# Nanobody replacements at a strand-and-helix site on polyketide cyclase

This site on an actinomycete polyketide cyclase poses a twofold chemical problem. Its strands offer backbone groups that need precisely aligned hydrogen-bond partners, while both strands and neighbouring helices mix nonpolar side chains with polar ones that are costly to bury unpaired.

Target sequence: MTDGRRLAHSGFTLTRDYPAPAEHVRIVSTYDMWLDGTHLSTSVTSYGLVPLDRGTRLVHTEHGVFLDQFWADGPNRETGSRGNLELLAAHLLT

Starting nanobody (VHH): QVQLQESGGGLVQAGGSLRLSCTTSGYIFMPYLVSWFRQAPGEEREFVGAIISGGGLTDYADSVEGRFTISRDNAKNTFYLQMNSLKTEDTAVYYCARQDGRHYDFRSLTPPAVWGQGTQVTVSS

A model of the two together, with the target as the first chain:
Amino acid sequence: MTDGRRLAHSGFTLTRDYPAPAEHVRIVSTYDMWLDGTHLSTSVTSYGLVPLDRGTRLVHTEHGVFLDQFWADGPNRETGSRGNLELLAAHLLT
Amino acid sequence: QVQLQESGGGLVQAGGSLRLSCTTSGYIFMPYLVSWFRQAPGEEREFVGAIISGGGLTDYADSVEGRFTISRDNAKNTFYLQMNSLKTEDTAVYYCARQDGRHYDFRSLTPPAVWGQGTQVTVSS
Repeated sequence: MTDGRRLAHSGFTLTRDYPAPAEHVRIVSTYDMWLDGTHLSTSVTSYGLVPLDRGTRLVHTEHGVFLDQFWADGPNRETGSRGNLELLAAHLLT
Repeated sequence: QVQLQESGGGLVQAGGSLRLSCTTSGYIFMPYLVSWFRQAPGEEREFVGAIISGGGLTDYADSVEGRFTISRDNAKNTFYLQMNSLKTEDTAVYYCARQDGRHYDFRSLTPPAVWGQGTQVTVSS
């Protein structure tokens, strides 16, 4: 396979507990990324909020397909998603 | 409900550096795109660069590649544009924009964008 035709699957699950209470909620979505008309990746993502005795557990699971020159970007996507959970924590404190 | 606020503009000598900030609010449960554009008097807005939320993936216009860097403070909802080796042609009002959606193209405004009010950068010779 050539670099221009590579395809890779990458997935992760992240778990974070928050002190704020929440209802039992599930969110499922998909998203695409392109660069100037060139398809880079497509992802399926989910967030589950599960009540705890004190607070809430969020479970974020995502799977992506990364194309061609972008085939090895899965670890970067996980790092970015971990950062998004930090933003959520900061948002809930304000 | 998404809000954006730029700051950090000012006057700087050619060859100098300046860091702009873009603070955004409104959380969504998927990545979003934060972009920087600039506009000189009498010109159309010009793409400068973009970063996907959470960091990691960036894209830059050829005219600023190697001189400008976009980053995010992971502990805050703030995105930065670090501008080094500034030239007089970098003089412009700089805008940040946020695009929420399910289909992102880094150089396109395909998802509707929310814009900040802009911050002036002036580079003197």

All structures and changes in binding described here are computed, not measured. Numbering runs sequentially along each chain, without an antibody scheme. Every replacement lies in one of the nanobody's binding loops, CDR1 to CDR3, and each variant is compared with the running best, initially the starting design.

## Tyr27Phe

In CDR1, Tyr27 hydrogen-bonds to the backbone of target Asn84 and rests against target Leu87, Leu88 and His91. For binding to the target, Tyr27Phe is predicted to be roughly neutral, and it is not kept. Phenylalanine contacts the same helical residues without the hydrogen bond, suggesting that the hydroxyl adds little.

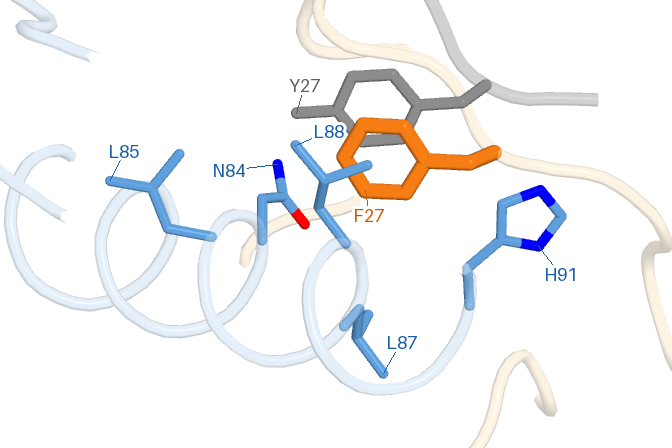
Tyr27Phe beside target Asn84, Leu87, Leu88 and His91, with the old side chain gray, the new one orange and target residues blue. Here and below, any dashes link polar atoms that lie close in one sampled model; the text counts only contacts that most of the models share.

## Ser53Asn, Gly54Ser and Tyr104Arg

CDR2 residues Ser53 and Gly54 graze target Gly80 and Asn84. In CDR3, Tyr104 lies against target Tyr31 and Met33 and pairs, backbone to backbone, with target Asp32 and Trp34. With these replacements applied, predicted binding is reduced, and they are set aside. No reliable pose emerges to explain the decline.

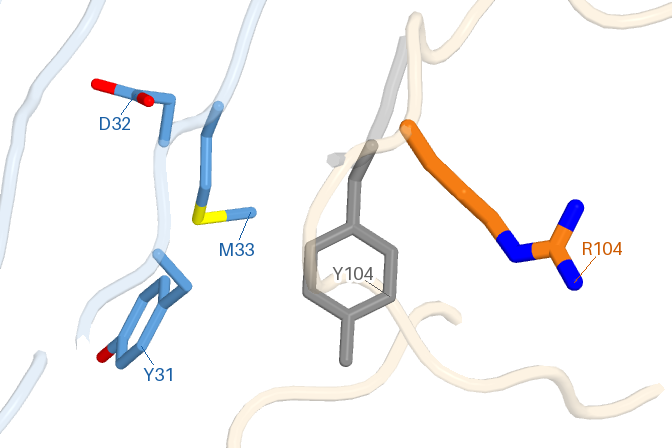
Tyr104Arg near target Tyr31, Asp32 and Met33.

## Tyr104Arg

Here only Tyr104, lying along the target strand, changes. When Tyr104Arg is introduced into the running best, modelled binding holds about steady, so tyrosine stays. Arginine preserves both packing and backbone pairing, its long chain probably standing in for the ring. The preceding decline therefore seems to involve the CDR2 replacements.

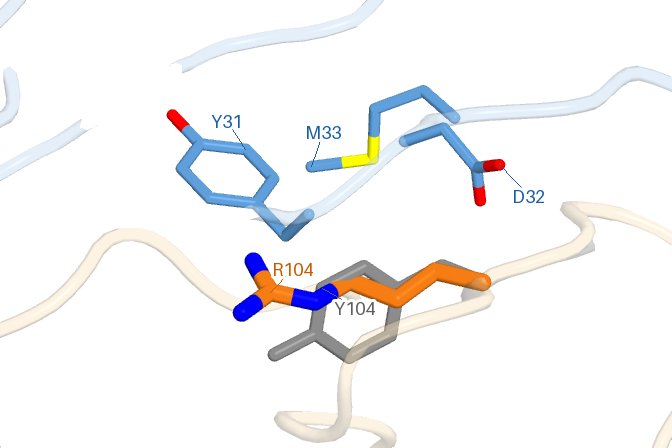
Tyr104Arg alongside target Tyr31, Asp32 and Met33.

## Met30Tyr

Met30 of CDR1 only brushes target Ser29 and Tyr47. Met30Tyr makes predicted binding little different and is not adopted. The tyrosine merely skims target Tyr47 and Asn84, apparently burying too little surface to matter.

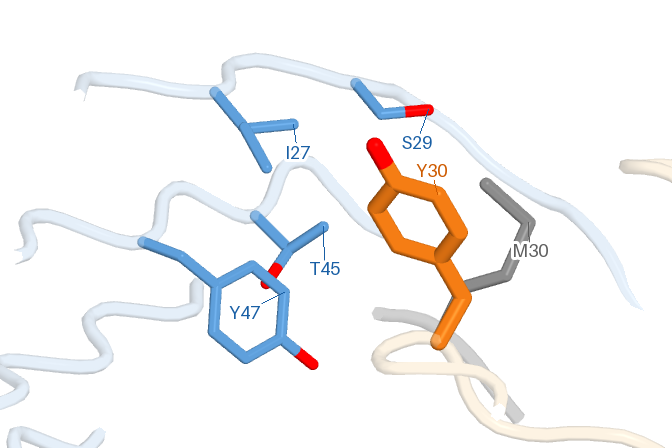
Met30Tyr near target Ser29, Thr45 and Tyr47.

## Tyr32Arg and Asp59Glu

Tyr32 in CDR1 has no steady partner, while Asp59 in CDR2 touches target Leu35. As far as binding goes, the pair is computed to be about neutral and is not retained. In a shifted pose, Arg32 reaches target Tyr31 and Glu59 still meets target Leu35. Nanobody Tyr27 and Phe29 lose contacts, perhaps cancelling any gain.

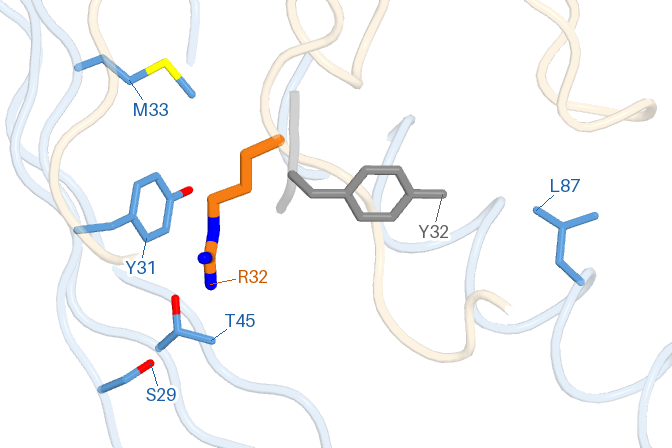
Tyr32Arg near target Ser29, Tyr31 and Met33.

## Ile52Tyr, Leu57Tyr and Tyr104Leu

In CDR2, Ile52 contacts target Met33 and Leu57 grazes target Met33 and Phe70, while CDR3's Tyr104 pairs with target Asp32 and Trp34. For binding, this combination is predicted to be roughly neutral, leaving the running best unchanged.

Both new tyrosines meet target Leu35 and Phe70, and Tyr52 hydrogen-bonds to target Asp73. Leu104 pairs farther along the strand, with target Trp34 and Asp36. The shift costs CDR1 contacts, which may offset these additions.

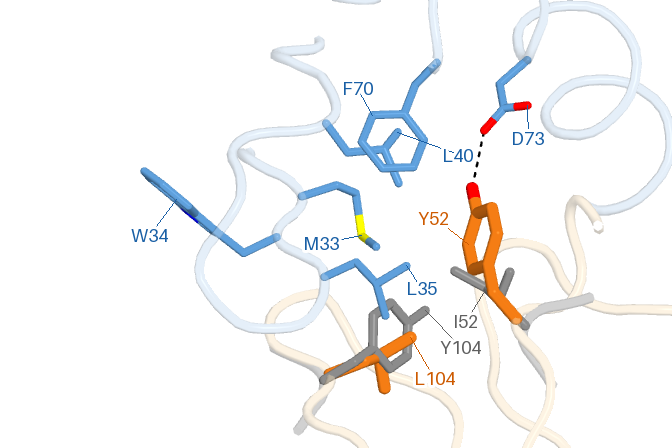
Tyr104Leu and Ile52Tyr near target Trp34, Leu35, Phe70 and Asp73, with the old binder laid onto the new pose.

## Ile52Phe and Arg102Ile

Ile52 rests on target Met33, and CDR3's Arg102 pairs with the backbone of target Asp32. With both replacements applied, predicted binding is enhanced, and this variant becomes the running best.

Phe52 spans target Tyr31, Met33 and Arg77, whose aromatic, sulfur-bearing and cationic side chains are all plausible partners for a ring. Ile102 keeps the pairing and adds contact with target Thr30. Either replacement could account for the gain.

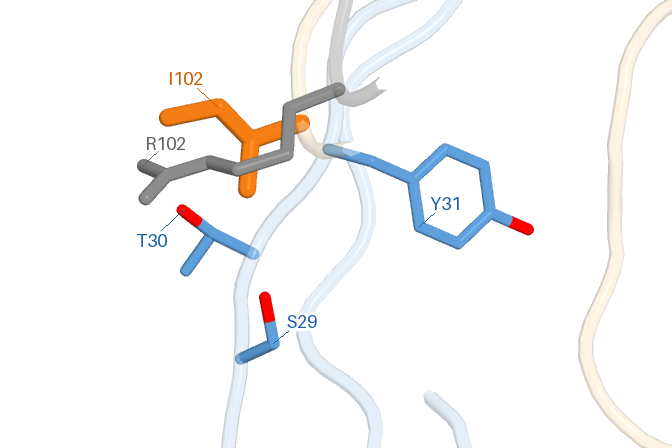
Arg102Ile beside target Ser29, Thr30 and Tyr31.

## Ile28Thr, Met30Phe and Tyr104Arg

CDR1's Ile28 has no steady contact, Met30 now touches target Tyr47, and Tyr104 covers target Tyr31 and Met33. When these replacements enter the running best, modelled binding holds about steady, and none is kept. Thr28 finds no partner, Phe30 extends to target Ser29 and Thr45, and Arg104 mimics tyrosine's contacts. The extra packing appears to be worth little.

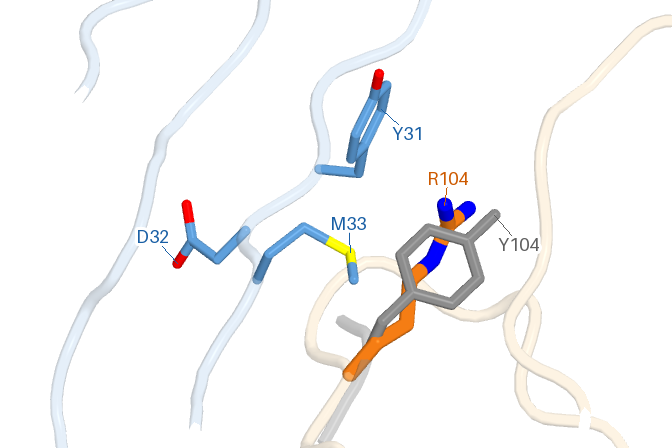
Tyr104Arg with target Tyr31, Asp32 and Met33.

## Phe52Tyr, Asp59Gly and Phe106Tyr

Phe52 sits against target Tyr31, Met33 and Arg77, and Asp59 against target Leu35. CDR3's Phe106 covers target Met33 and Leu35 and pairs with target Trp34. These replacements make predicted binding far weaker and are discarded. The pose is uncertain, but burying new hydroxyls or loosening the chain with glycine could be responsible.

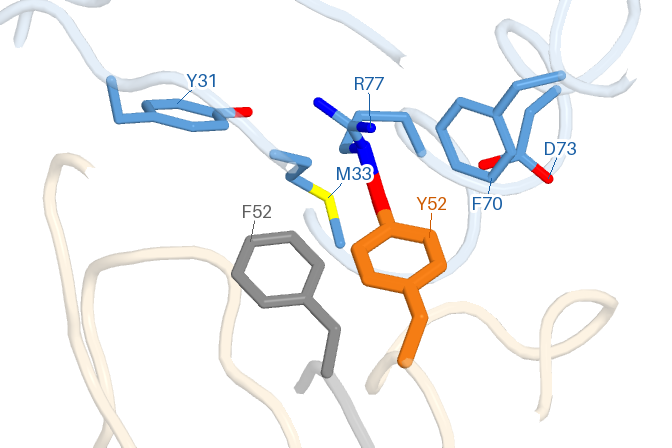
Phe52Tyr among target Tyr31, Met33, Phe70 and Arg77.

## Phe29Tyr and Gly54Ala

Phe29 in CDR1 nestles against target Tyr47, Leu58 and Leu88, while Gly54 skims the target helix around Gly80. As far as binding goes, the pair is computed to be strongly detrimental and is dropped. No dependable pose results. A hydroxyl may be unwelcome among leucines, or the helix may leave no room for alanine's methyl group.

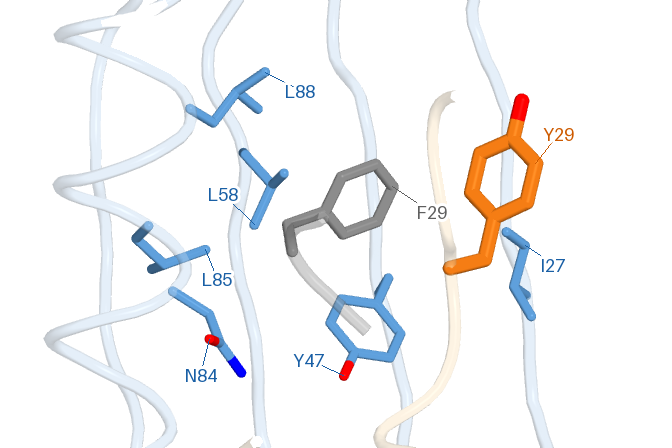
Phe29Tyr near target Tyr47, Leu58 and Leu88, with the variant laid onto the earlier pose.

## Ile102Arg, Tyr104Val and Asp105Ser

In CDR3, Ile102 touches target Thr30, Tyr104 pairs with target Asp32 and Trp34, and Asp105 leans on target Trp34. For binding to the target, this set is predicted to be beneficial, and it is carried forward.

The loop slides along the strand. The restored Arg102 pairs with target Trp34, lies on target Tyr31 and hydrogen-bonds to the backbone of target Thr30. Val104 pairs with target Trp34 and Asp36 and contacts target Leu35, while Ser105 hydrogen-bonds to target Asp36. Valine's preference for extended backbones and the removal of a negative charge near an aspartate may both help, although their contributions cannot be separated.

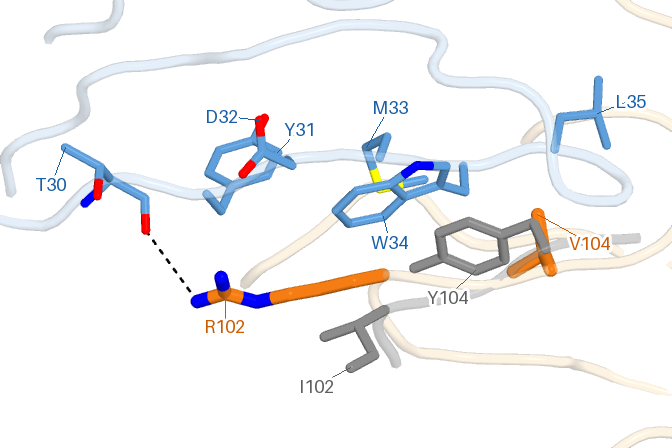
Tyr104Val and Ile102Arg along target Thr30 to Leu35, with the old binder laid onto the new pose.

## Tyr32Leu, Arg98Pro and Gly101Ile

Tyr32 and the CDR3 residues Arg98 and Gly101 lightly touch target Asn84, Leu87 and Met33, respectively. With these replacements applied, expected binding is greatly reduced, and they are rejected. The nanobody cannot be placed with confidence. Such slight contacts hardly explain the loss, but adding proline and removing glycine may distort CDR3.

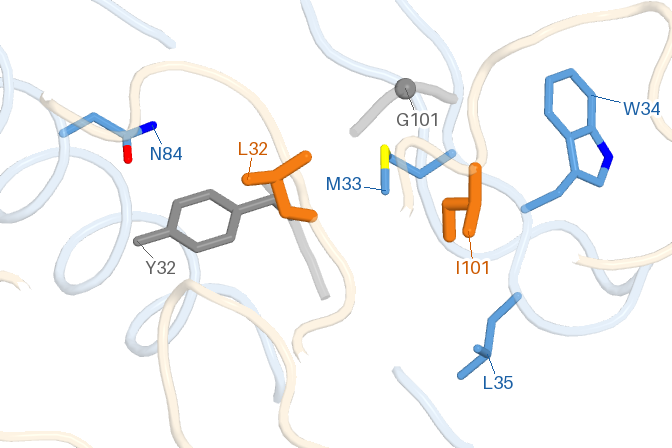
Tyr32Leu and Gly101Ile near target Met33, Trp34 and Asn84, with the variant laid onto the earlier pose.

## Ile28Thr

Ile28 now just reaches target Asn84. When Ile28Thr is introduced into the running best, predicted binding improves, and the replacement is kept. Thr28 hydrogen-bonds to target Asn84 through its own backbone, so the side chain's role is probably indirect. A smaller, more polar residue may suit this interface edge, whereas in the earlier pose threonine had no steady contact.

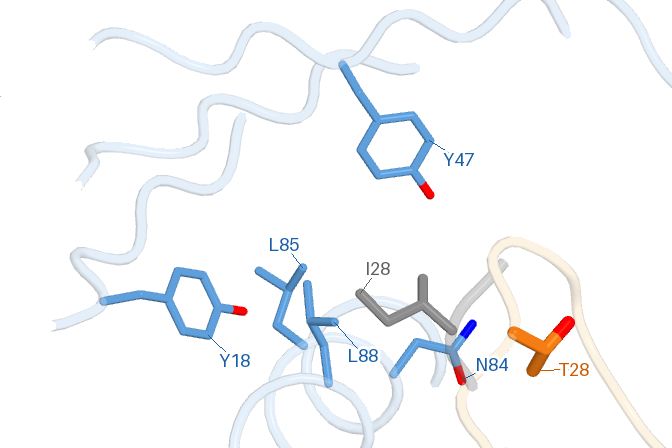
Ile28Thr near target Tyr47, Asn84 and Leu88.

## Gly54Tyr, Gly101Val and Ser105Leu

Gly54 brushes target Asn76, Thr79 and Gly80, Gly101 grazes target Met33, and Ser105 hydrogen-bonds to target Asp36. The replacements make modelled binding much weaker and are not kept. No trustworthy pose is available, but leucine cannot supply serine's hydroxyl, and bulk at either glycine could crowd the interface.

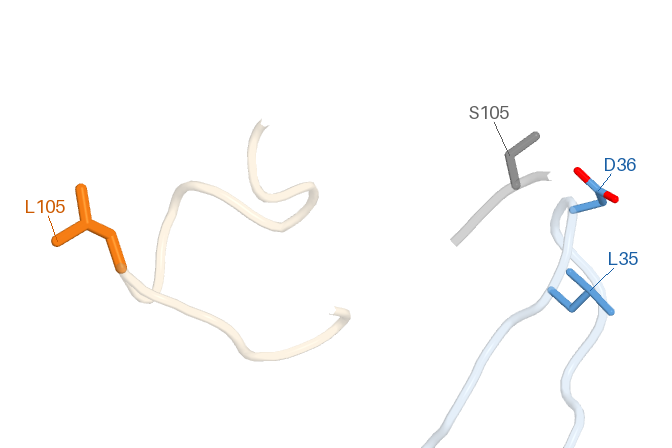
Ser105Leu beside target Leu35 and Asp36, with the variant laid onto the earlier pose.

## Ser53Gln, Val104His and Ser105His

Ser53 skims target Gly80, Val104 pairs with target Trp34 and Asp36, and Ser105 bonds to that same aspartate. As far as binding goes, this set is predicted to be strongly detrimental and is discarded.

Gln53 gains a hydrogen bond to target Asn84, but His104 returns to pairing with target Asp32 and Trp34, and His105 rests on target Trp34. Nanobody Thr28 and Met30 lose their bonds to target Asn84, suggesting that the strand alignment also affects CDR1.

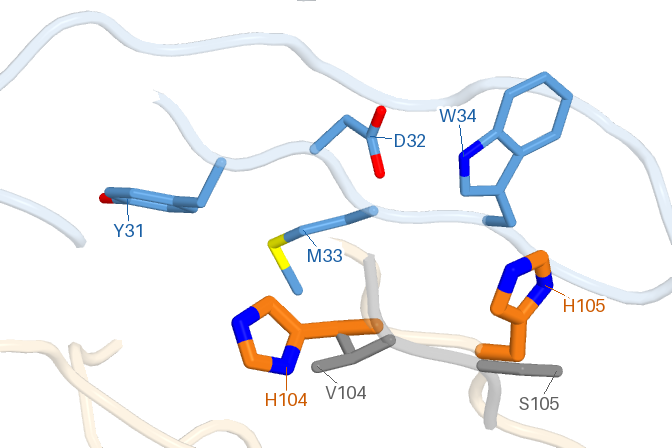
Val104His and Ser105His along target Tyr31 to Trp34, with the old binder laid onto the new pose.

## Tyr27Ser, Thr28Leu and Phe106Ile

Tyr27 covers target Leu87 and Leu88, Thr28 bonds to target Asn84, and Phe106 engages target Leu35 and Asp36. For binding, these replacements are computed to be severely detrimental, and the running best stands.

Ile106 keeps phenylalanine's contacts, while Ser27 takes over the backbone bond to target Asn84 and Leu28 meets target Tyr47 and Leu88. This CDR1 rearrangement, which strips aromatic cover from target Leu87, is a plausible cause.

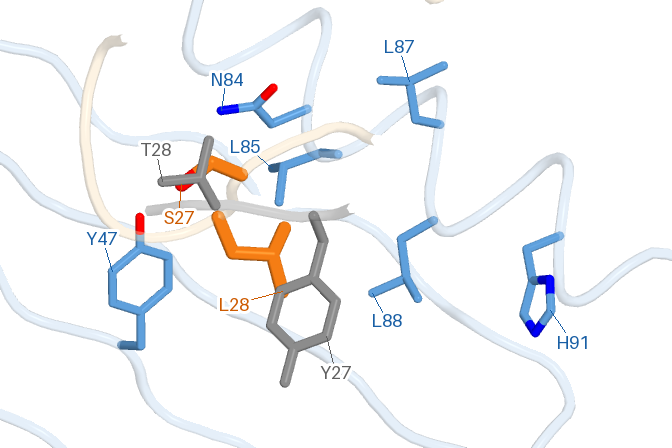
Thr28Leu and Tyr27Ser near target Tyr47, Asn84, Leu87 and Leu88.

## Val104Lys

Val104 touches target Leu35 between its backbone partners, target Trp34 and Asp36. With Val104Lys applied, predicted binding is reduced, so valine stays. Lys104 lies on target Tyr31 and reverts to pairing with target Asp32 and Trp34, while nanobody Thr28 and Met30 again lose their bonds to target Asn84. This isolated replacement suggests that side chain 104 helps select the strand alignment.

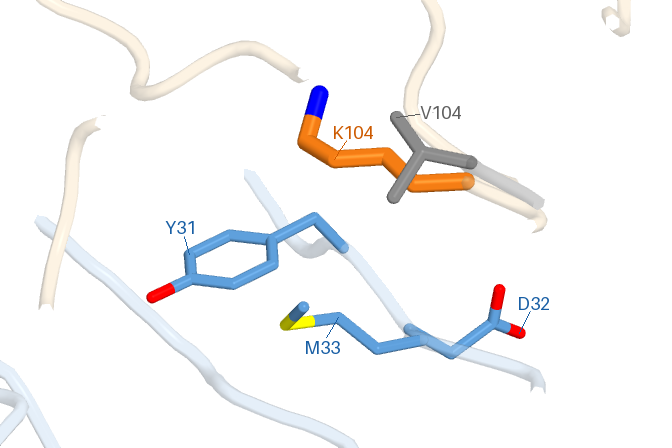
Val104Lys near target Tyr31, Asp32 and Met33, with the old binder laid onto the new pose.

## Gly55Asp and Arg107Leu

The backbone of CDR2's Gly55 hydrogen-bonds to target Asn76, and CDR3's Arg107 grazes target Asp36. When both replacements are introduced, modelled binding declines, and neither is retained. The nanobody adopts a different pose, with Asp55 bonded to target Ser29 and Leu107 lacking a steady partner. Losing glycine's flexibility or arginine's attraction to the aspartate might disfavor the previous arrangement.

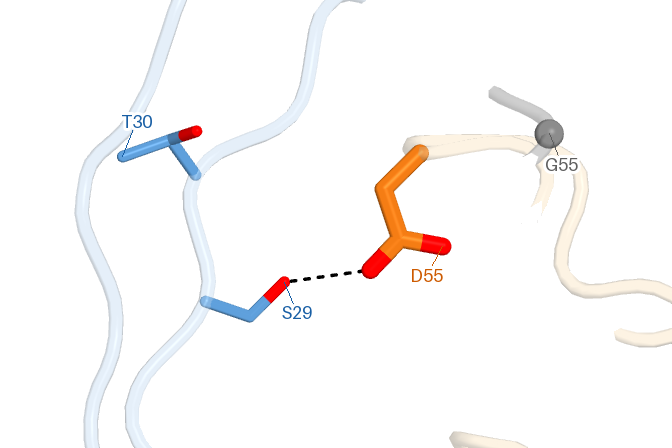
Gly55Asp beside target Ser29 and Thr30, with the old binder laid onto the new pose.

## Thr28Ile, Gly55Phe and Val104Pro

Through their backbones, Thr28 bonds to target Asn84, Gly55 to target Asn76, and Val104 to target Trp34 and Asp36. These replacements make predicted binding far weaker and are dropped.

Ile28 retains its bond, but Phe55 trades its own for packing against target Ala72 and Asp73. Pro104, lacking an amide hydrogen, no longer pairs with target Trp34, and nanobody Phe29 leaves target Tyr47. The losses probably act together.

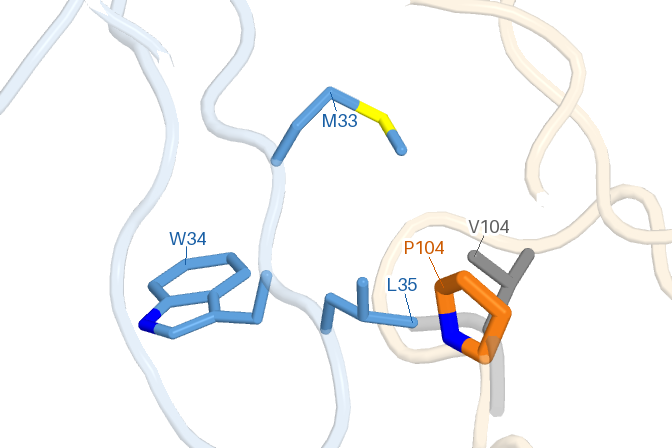
Val104Pro beside target Met33, Trp34 and Leu35.

## Ile28Thr, Ile52Phe, Tyr104Val and Asp105Ser together

The best design overall carries these replacements. It has a confidently modelled interface and is predicted to bind far better than the start.

Final sequence: QVQLQESGGGLVQAGGSLRLSCTTSGYTFMPYLVSWFRQAPGEEREFVGAIFSGGGLTDYADSVEGRFTISRDNAKNTFYLQMNSLKTEDTAVYYCARQDGRHVSFRSLTPPAVWGQGTQVTVSS

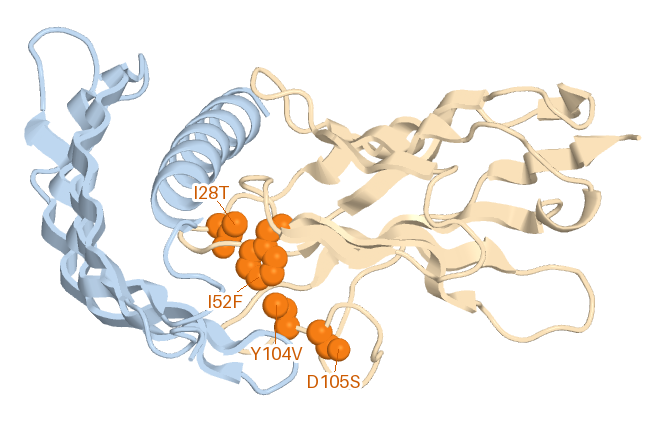
The whole final complex, with the target pale blue, the nanobody pale orange and side chains that differ from the start as orange spheres.

The predictions favor a CDR3 backbone paired with target Trp34 and Asp36, with arginine at nanobody position 102, a compact branched residue at 104 and a small hydrogen-bond donor at 105. They also favor aromatic cover for nonpolar patches: nanobody Phe52 on target Met33, Leu35 and Leu40, Phe106 on target Leu35, Phe29 on target Tyr47, and Tyr27 on target Leu87 and Leu88. Threonine is preferred at nanobody position 28, where the CDR1 backbone meets target Asn84.

In this arrangement, the predictions argue against lysine at nanobody position 104. Less certainly, because these replacements come only in combinations, they discourage histidine or proline there, bulk at 105, hydroxyls on Phe29 or Phe106, and any loss of the nanobody's glycines at 54, 55 and 101.